The binder covers a patch of L-threonylcarbamoyladenylate synthase from Actinomycetota where two stretches of the chain lie together: a loop leading into a helix, and a helix end running into a loop near the C-terminus. The patch mixes small and aliphatic side chains with glutamates and glutamines. All structures and binding effects described here are computed, and none has been measured.

Target sequence: MNKFLDLDSDFEEAVSAATKTLNDGKLVLLPTDTVYGIAAIPTNKNAVDEIFHRKKRISDQACAVLVSEISHVFDLVVPSVELELLSQNFWPGPMTVVVERAQHLSYFLGGDENSIGVRCPDHAFIRSLTAETGPLAVTSANLSGLSTPEDAKEAASELGENLLVVDGGLCKGKPSTVLSLLGESAEILREGAIRVEDLIAAGLQLEEG

Starting minibinder, 75 residues: MIYIDASDLASTSREFIRFAVALRKEVAELPPGTRAIVRIAEGGFYEFVKLPESGRVRYRRRPDPDLDEALARLR

Predicted complex (target, then binder):
């Protein structure tokens, strides 16, 4: 049985309930500035494992980490000029940047333990929620291999029972653009809401090929 | 044309990052074609170029073997 909260009528209650649910080691299905996501506290291995189980997703496809402010990213990553400049141009917004993970970070995200995908989304609920909980492990709210439903009820029906579902209406956004800064120059892993020409206009030098 | 030896600072340090971000903004206010080259502790350098056609500031990290060629454009 899933519990639904309407974000538009109950914003502050939704933040409070989602915070408690996440801190209790449970999952929240929530709207973002792109698609609906499913979220867990990243230091809680059982919660993150439950995301992979519900999605029927192999663990080598890492969750991203969402933060409320760029300043919070600096505790998660090895800093760089490239990341700082990208953040000034595109955050808050639909950009995920894959970078080297900070040495002390004990997050369970799936994928490569030496890297981390980070994002500061342009979504009031997500920013308010992560301000309360700290960074969250989040991935799209769909079964692996399928598209993400735009509607919260449909997304929840695909992912099983015992979820807190924050219904923020239709999520019709393009997925985030994903960049890697792991190499000597930036590499686009997925072109999404931020187009290549926008990155070039901001002064980013991209690796060809 | 700007050349800075910041090889006493790691490129991951807060001091260097703040400096580099400020330098990019400074280059943006200078004439088209302006170049800034900054050496870093790890080896290699950052290059900022105010592009003549667009006025945008392009930046990239370049390896040490490129340094002589990059410096030759300063003369």
């Amino acid at each position: 049985m899933n519990k639904f909260l309407d974000l538009d009528s109950d914003f502050e209650e939704a933040v409070s309930a989602a915070t408690k649910t996440l801190n209790d080691g449970k999952l929240v299905l929530l709207p973002t500035d792109t698609v609906y996501g499913i979220a867990a506290i990243p230091t809680n291995k059982n919660a993150v494992d439950e995301i992979f189980h519900r999605k029927k997703r192999i663990s080598d496809q890492a969750c991203a980490v969402l933060v409320s402010e760029i300043s919070h990213v600096f505790d998660l990553v090895v800093p760089s000029v490239e990341l700082e400049l990208l953040s000034q141009n595109f955050w808050p917004g639909p950009m995920t940047v894959v970078v080297e993970r900070a040495q002390h970070l004990s997050y369970f995200l799936g994928g490569d333990e030496n890297s981390i995908g980070v994002r500061c989304p342009d979504h009031a609920f997500i920013r308010s929620l992560t301000a309360e909980t700290g960074p969250l492990a989040v991935t799209s709210a769909n079964l692996s291999g399928l598209s993400t439903p735009e509607d919260a009820k449909e997304a929840a029906s695909e992912l099983g029972e015992n979820l807190l579902v924050v219904d923020g209406g239709l999520c019709k956004g393009k997925p985030s653009t994903v960049l890697s800064l792991l190499g000597e120059s930036a590499e686009i892993l997925r072109e999404g809401a931020i187009r290549v020409e926008d990155l070039i206009a901001a002064g980013l030098q991209l690796e060809e090929g | 044309m700007i050349y800075i030896d910041a090889s006493d600072l790691a490129s991951t340090s807060r001091e260097f990052i703040r400096f580099a971000v400020a330098l990019r903004k400074e280059v943006a206010e200078l004439p088209p074609g302006t170049r800034a080259i900054v050496r870093i502790a790890e080896g290699g350098f950052y290059e900022f170029v105010k592009l003549p056609e667009s006025g945008r500031v392009r930046y990239r990290r370049r390896p040490d073997p490129d340094l002589d060629e990059a410096l030759a454009r300063l003369r």

In the starting model, the binder's first helix lays F16, I17, A20, V21 and R24 along the target stretch from P79 to L85. Binder Y46, on the third strand, meets target V81 and E82, while the fourth strand runs beside the target segment from I200 to Q205. Each variant makes one substitution in the binder and is compared with the best design so far.

Is binding to the target preserved, improved, or reduced following R14W?

Prediction: Reduced. Binder R14, on the first helix, has no steady contact with the target, yet with tryptophan there the binder cannot be placed reliably. No lost contact explains this, and the starting design stays.

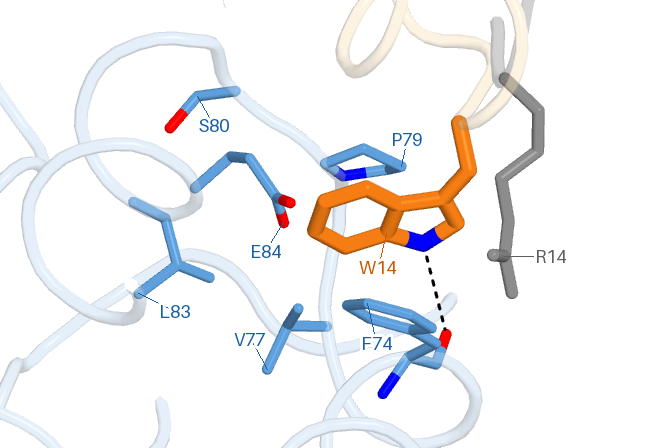
R14W is shown near target F74, V77, P79, S80, L83 and E84, with the old side chain in gray, the new one in orange and target residues in blue. Dashes in these pictures mark polar contacts in a single prediction; the description keeps to bonds found in a majority of the models.

Is the R56Y variant a weaker or stronger partner for the target?

Prediction: Much stronger, it appears. On the binder's fourth strand, arginine rests against target I200 and A201, whereas tyrosine touches only A201. The gain may therefore reflect the kind of contact, with a flat, uncharged ring suiting this nonpolar helix end better than a flexible, charged chain. R56Y is carried forward.

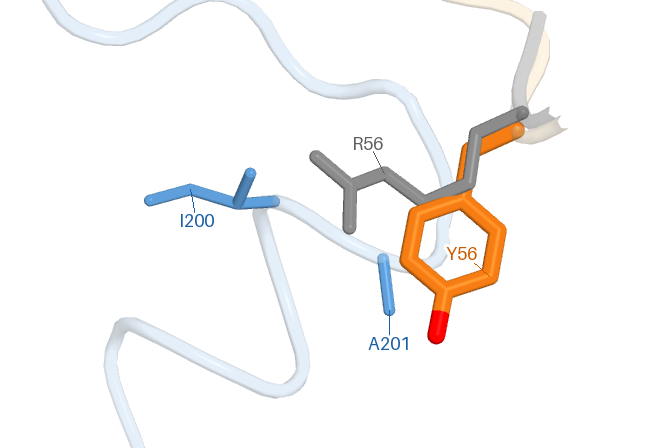
R56Y is shown with target I200 and A201.

How does R24F rate as a modification to binding?

Prediction: Harmful, most likely. Binder R24, on the first helix, lies against target L85 and donates a hydrogen bond to the backbone of target A202. Phenylalanine keeps the leucine contact but cannot make that bond, which may be the cost in this design. The substitution is set aside.

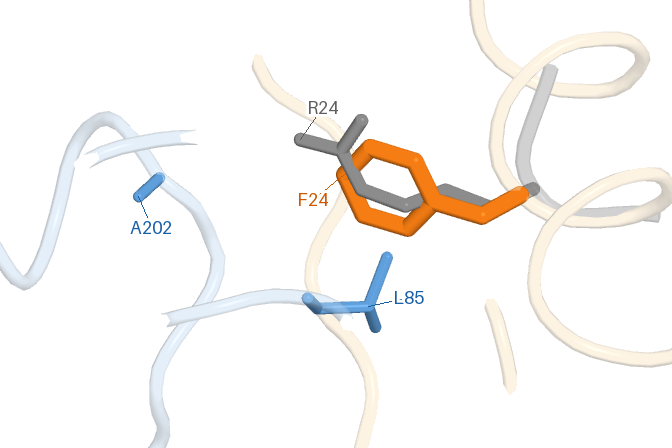
R24F is shown with target L85 and A202.

Is V21L an upgrade over the best design so far?

Prediction: No, it's a downgrade. Leucine meets target E84 and L85 from the first helix, just as valine does, and binder R14 gains a contact with target F74. The longer side chain may nudge the helix into a less favorable position despite that extra contact.

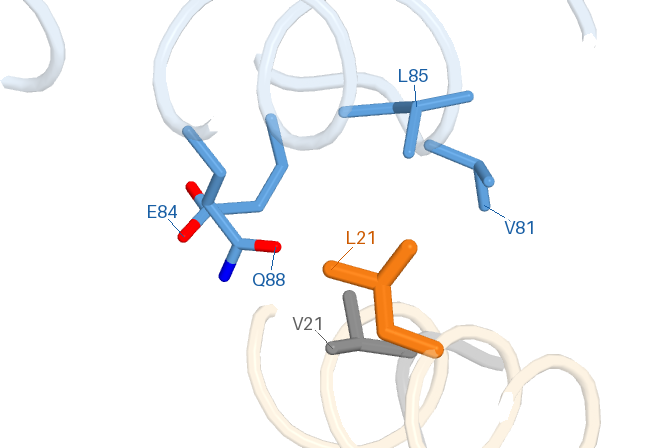
V21L is shown with target V81, E84, L85 and Q88.

Does Y56L preserve, improve, or reduce binding?

Prediction: It reduces binding. Leucine on the fourth strand still touches target A201, so being nonpolar and within reach seems insufficient. Tyrosine's broad ring probably covers this spot better, and it is retained.

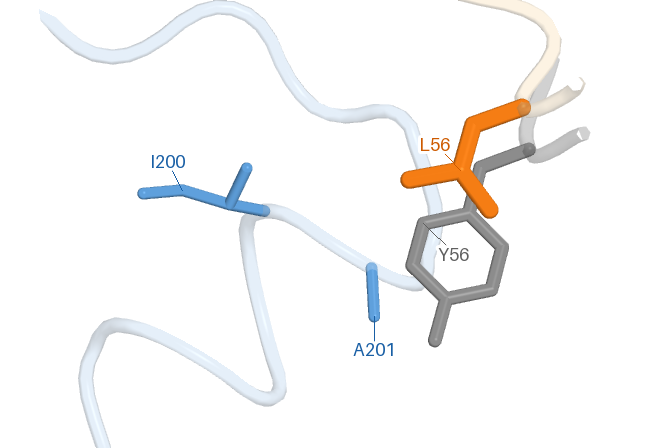
Y56L is shown with target I200 and A201.

Does V21I make the binder a weaker or stronger partner?

Prediction: Much weaker, it appears. Valine fits against target E84 and L85, but the isoleucine variant has no dependable bound arrangement. Isoleucine and leucine are each one carbon larger than valine and both fare worse, which suggests that room here is limited.

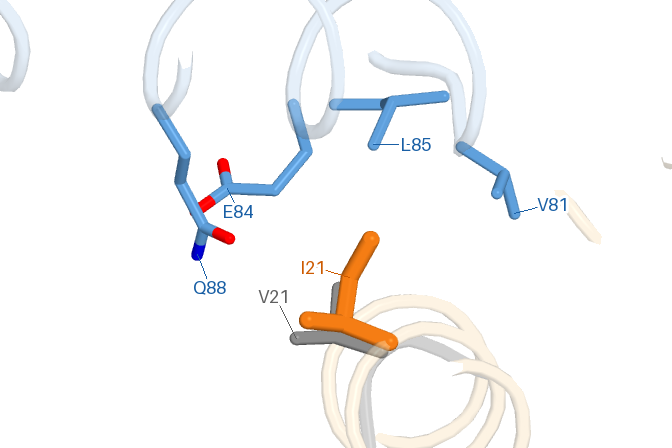
V21I is shown with target V81, E84, L85 and Q88.

How should R58Y be rated for its effect on binding?

Prediction: Very harmful, most likely. Binder R58, on the fourth strand, only grazes target G203 and Q205, yet tyrosine leaves the binder's placement uncertain. Such light contacts do not account for so large a loss.

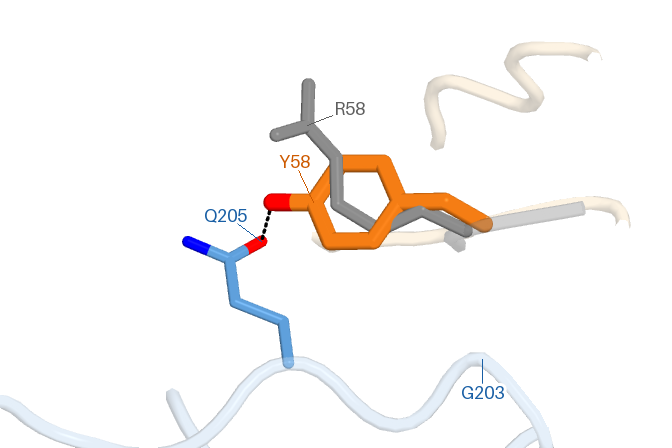
R58Y is shown with target G203 and Q205.

Is R58L an upgrade for binding over the best design so far?

Prediction: No, it's a large downgrade. Arginine's faint contact with target G203 and Q205 again gives way to a complex that cannot be modelled with confidence. Since both an aromatic and an aliphatic replacement do poorly, the charge or flexibility of arginine may matter at this edge of the interface.

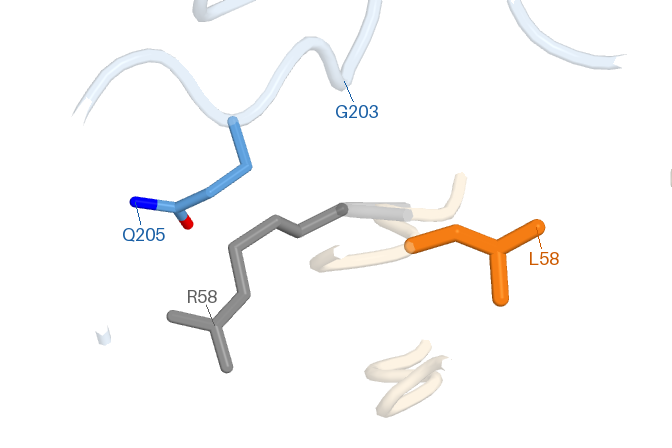
R58L is shown with target G203 and Q205, with the variant laid onto the earlier design's pose.

Is binding preserved, improved, or reduced following V57M?

Prediction: Reduced. Binder V57, on the fourth strand, brushes target A202 and G203, while methionine brushes only G203. Binder V21 also loses its contact with target L85. Replacing a branched residue well suited to strands may alter how the strand and helix sit together on the target.

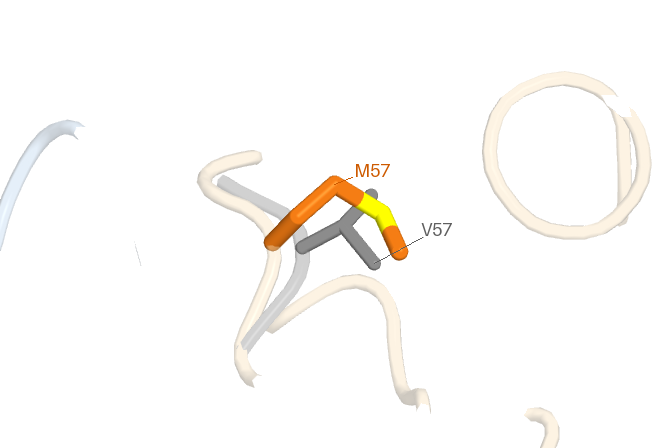
V57M is shown with no target residue close enough to be drawn.

Is the A20K variant a weaker or stronger partner for the target?

Prediction: Much weaker, it appears. Binder A20 sets its methyl group against target V81 from the first helix, and with lysine no trustworthy pose emerges. A long, charged side chain probably finds neither room nor a polar partner at this close, nonpolar contact.

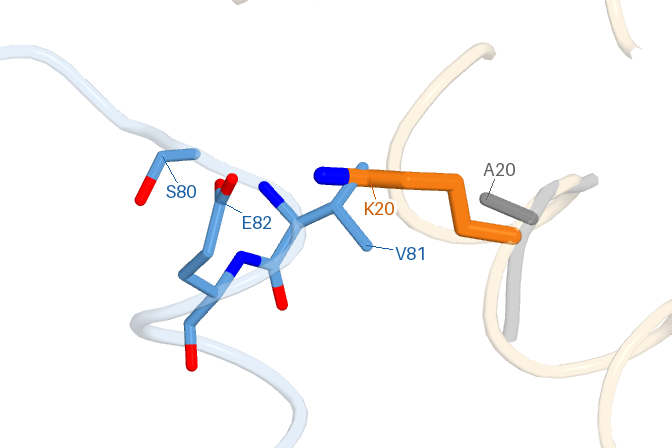
A20K is shown with target S80, V81 and E82, with the variant superimposed on the earlier design's pose.

How does I17Q rate as a change to the binder's binding?

Prediction: Very harmful, most likely. Binder I17, on the first helix, nestles against target P79, S80, V81 and E84, where the loop becomes a helix. The glutamine variant cannot be positioned reliably. Its amide would have to shed water to take the isoleucine's place, probably with little in return.

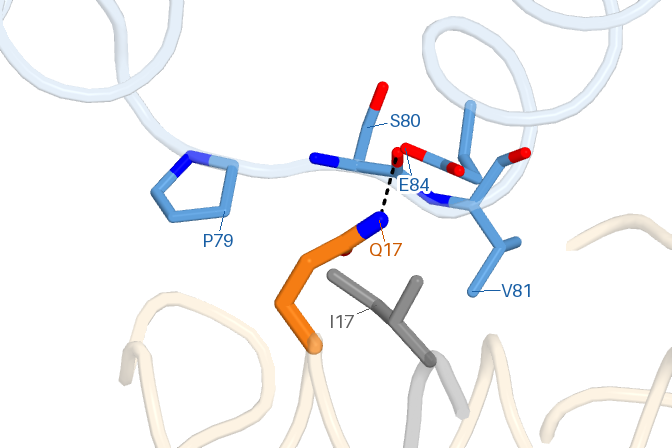
I17Q is shown with target P79, S80, V81 and E84.

Is F16D an upgrade over the best design so far?

Prediction: No, it's a steep downgrade. The ring of binder F16 leans on target V81 from the first helix, and with aspartate the binding mode becomes uncertain. The likely cause is that a short, charged side chain replaces a broad hydrophobic cover for that valine.

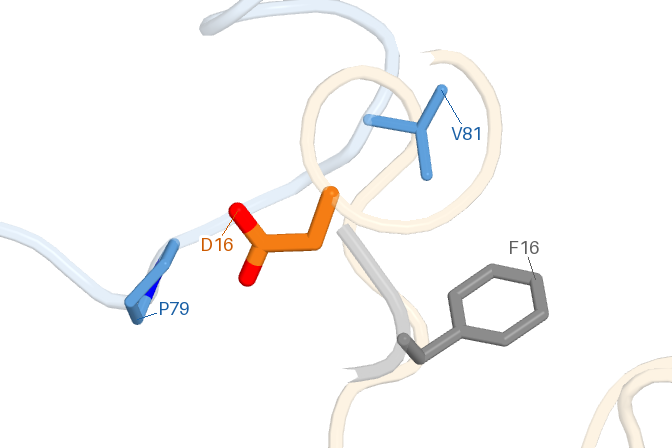
F16D is shown with target P79 and V81, with the variant laid onto the earlier design's pose.

Does I17L leave binding preserved, improved, or reduced?

Prediction: Greatly reduced. Leucine keeps the contacts with target S80, V81 and E84 but loses P79, and T12, in a binder loop, parts from target V78. The two side chains are equal in size and both hydrophobic, so the position of the branch seems to matter for fitting this target loop.

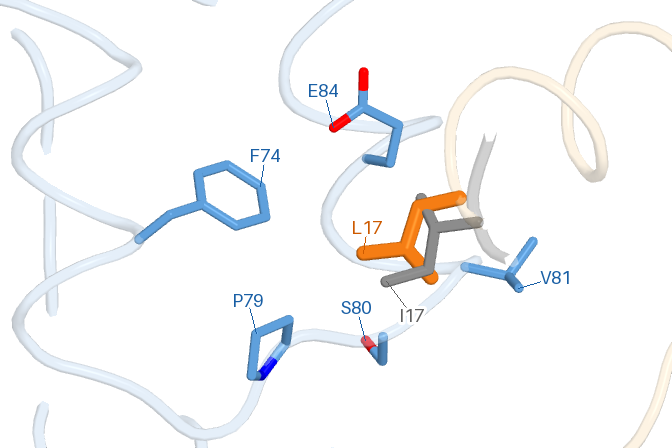
I17L is shown with target F74, P79, S80, V81 and E84.

Is the R58I variant a weaker or stronger partner?

Prediction: Weaker, it appears. Isoleucine keeps a glancing contact with target Q205 and loses the one with G203. The setback is smaller than with tyrosine or leucine, perhaps because isoleucine sits comfortably in a strand, but arginine remains the preferred residue.

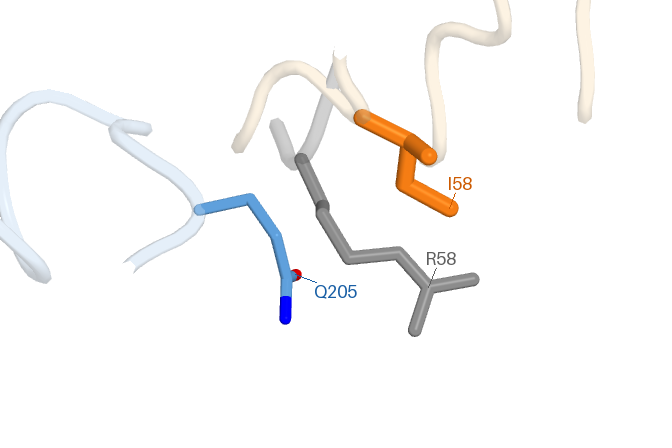
R58I is shown with target Q205, with the old binder laid onto the new pose.

How does K25H rate as a modification to binding?

Prediction: Beneficial, most likely. Binder K25, late in the first helix, makes no lasting contact with the target, whereas histidine forms a hydrogen bond with target Q88. The shorter, stiffer side chain may hold a polar group where the glutamine's amide can use it. K25H joins R56Y in the best design so far.

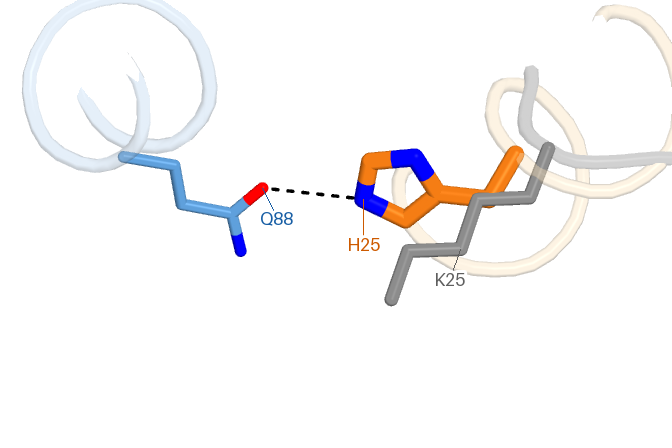
K25H is shown with target Q88.

Is I17V an upgrade for binding over this design?

Prediction: No, it's a large downgrade. Valine touches target P79, S80, V81 and E84, as isoleucine does, so the contacts alone do not explain the loss. It has the same branching but one carbon fewer, and may fill the space less completely.

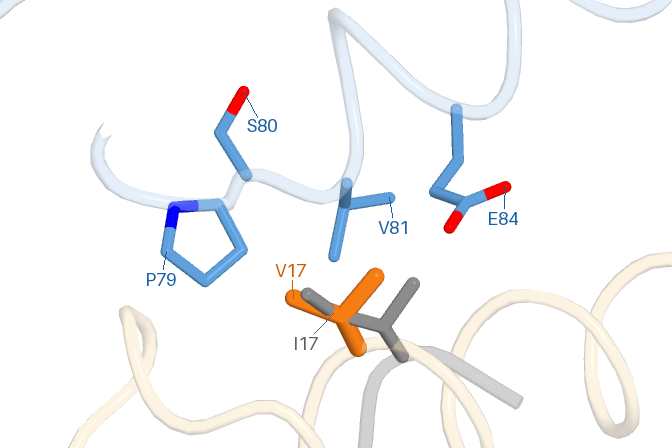
I17V is shown with target P79, S80, V81 and E84.

With binder Y56 and H25 in place, is binding preserved, improved, or reduced following R24F?

Prediction: Improved. In this design binder R24 touches target L85 but no longer has its hydrogen bond to the backbone of target A202. Phenylalanine keeps the L85 contact and offers it a fully nonpolar surface. The substitution that was unfavorable earlier may help now because there is no bond to give up, and it is kept.

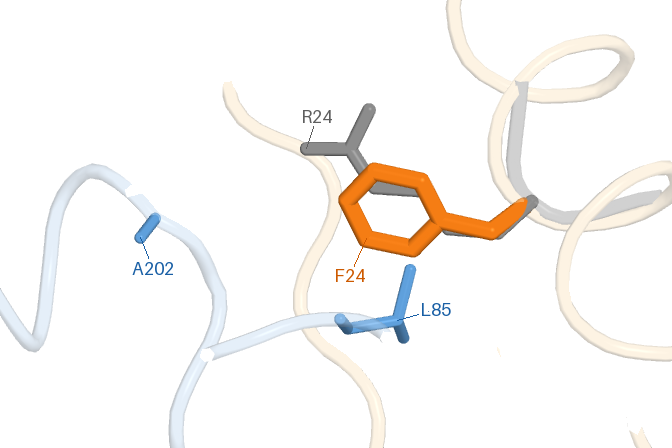
R24F is shown with target L85 and A202.

The best design overall carries R24F, K25H and R56Y. It is predicted to bind far better than the starting design, and its interface is modelled with confidence.

Final sequence: MIYIDASDLASTSREFIRFAVALFHEVAELPPGTRAIVRIAEGGFYEFVKLPESGYVRYRRRPDPDLDEALARLR

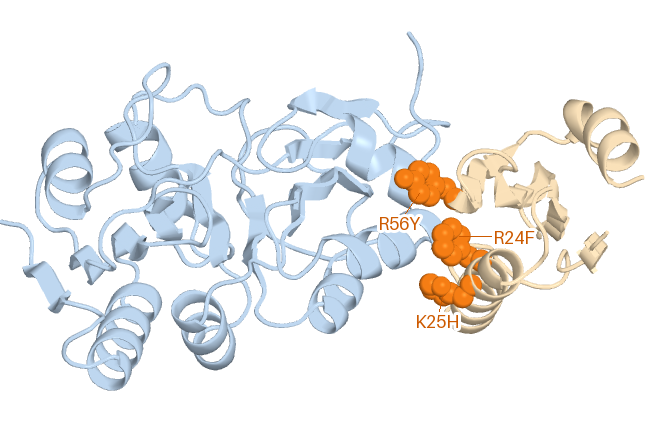
The whole final complex is shown with the target in pale blue, the binder in pale orange and the side chains changed by R24F, K25H and R56Y as orange spheres.

What does this target want from a binder?

The predictions favor a closely fitted, nonpolar helix face over target V81 and L85. On the binder, that means F16 and a small A20 against target V81, isoleucine at position 17 where the target's loop meets its helix, and valine at position 21 against target E84 and L85. Around this core, they favor binder Y56 on target A201, binder H25 hydrogen bonding to target Q88 and, once that histidine is present, binder F24 on target L85.

Other parts of the modelled interface are never varied, so their preferences are untested. Binder Y46 touches target V81 and hydrogen bonds to E82. Binder Y59 spans target E82, L85, G203 and L204, with a hydrogen bond between its backbone and that of G203. Binder T12 and R60 meet target V78 and Q205, respectively.

The predictions argue against putting charged or polar side chains at binder positions 16, 17 and 20, reshaping or shortening I17, and enlarging V21. They also favor keeping binder R14, V57 and R58 over the replacements tried, even though these residues make little or no contact with the target.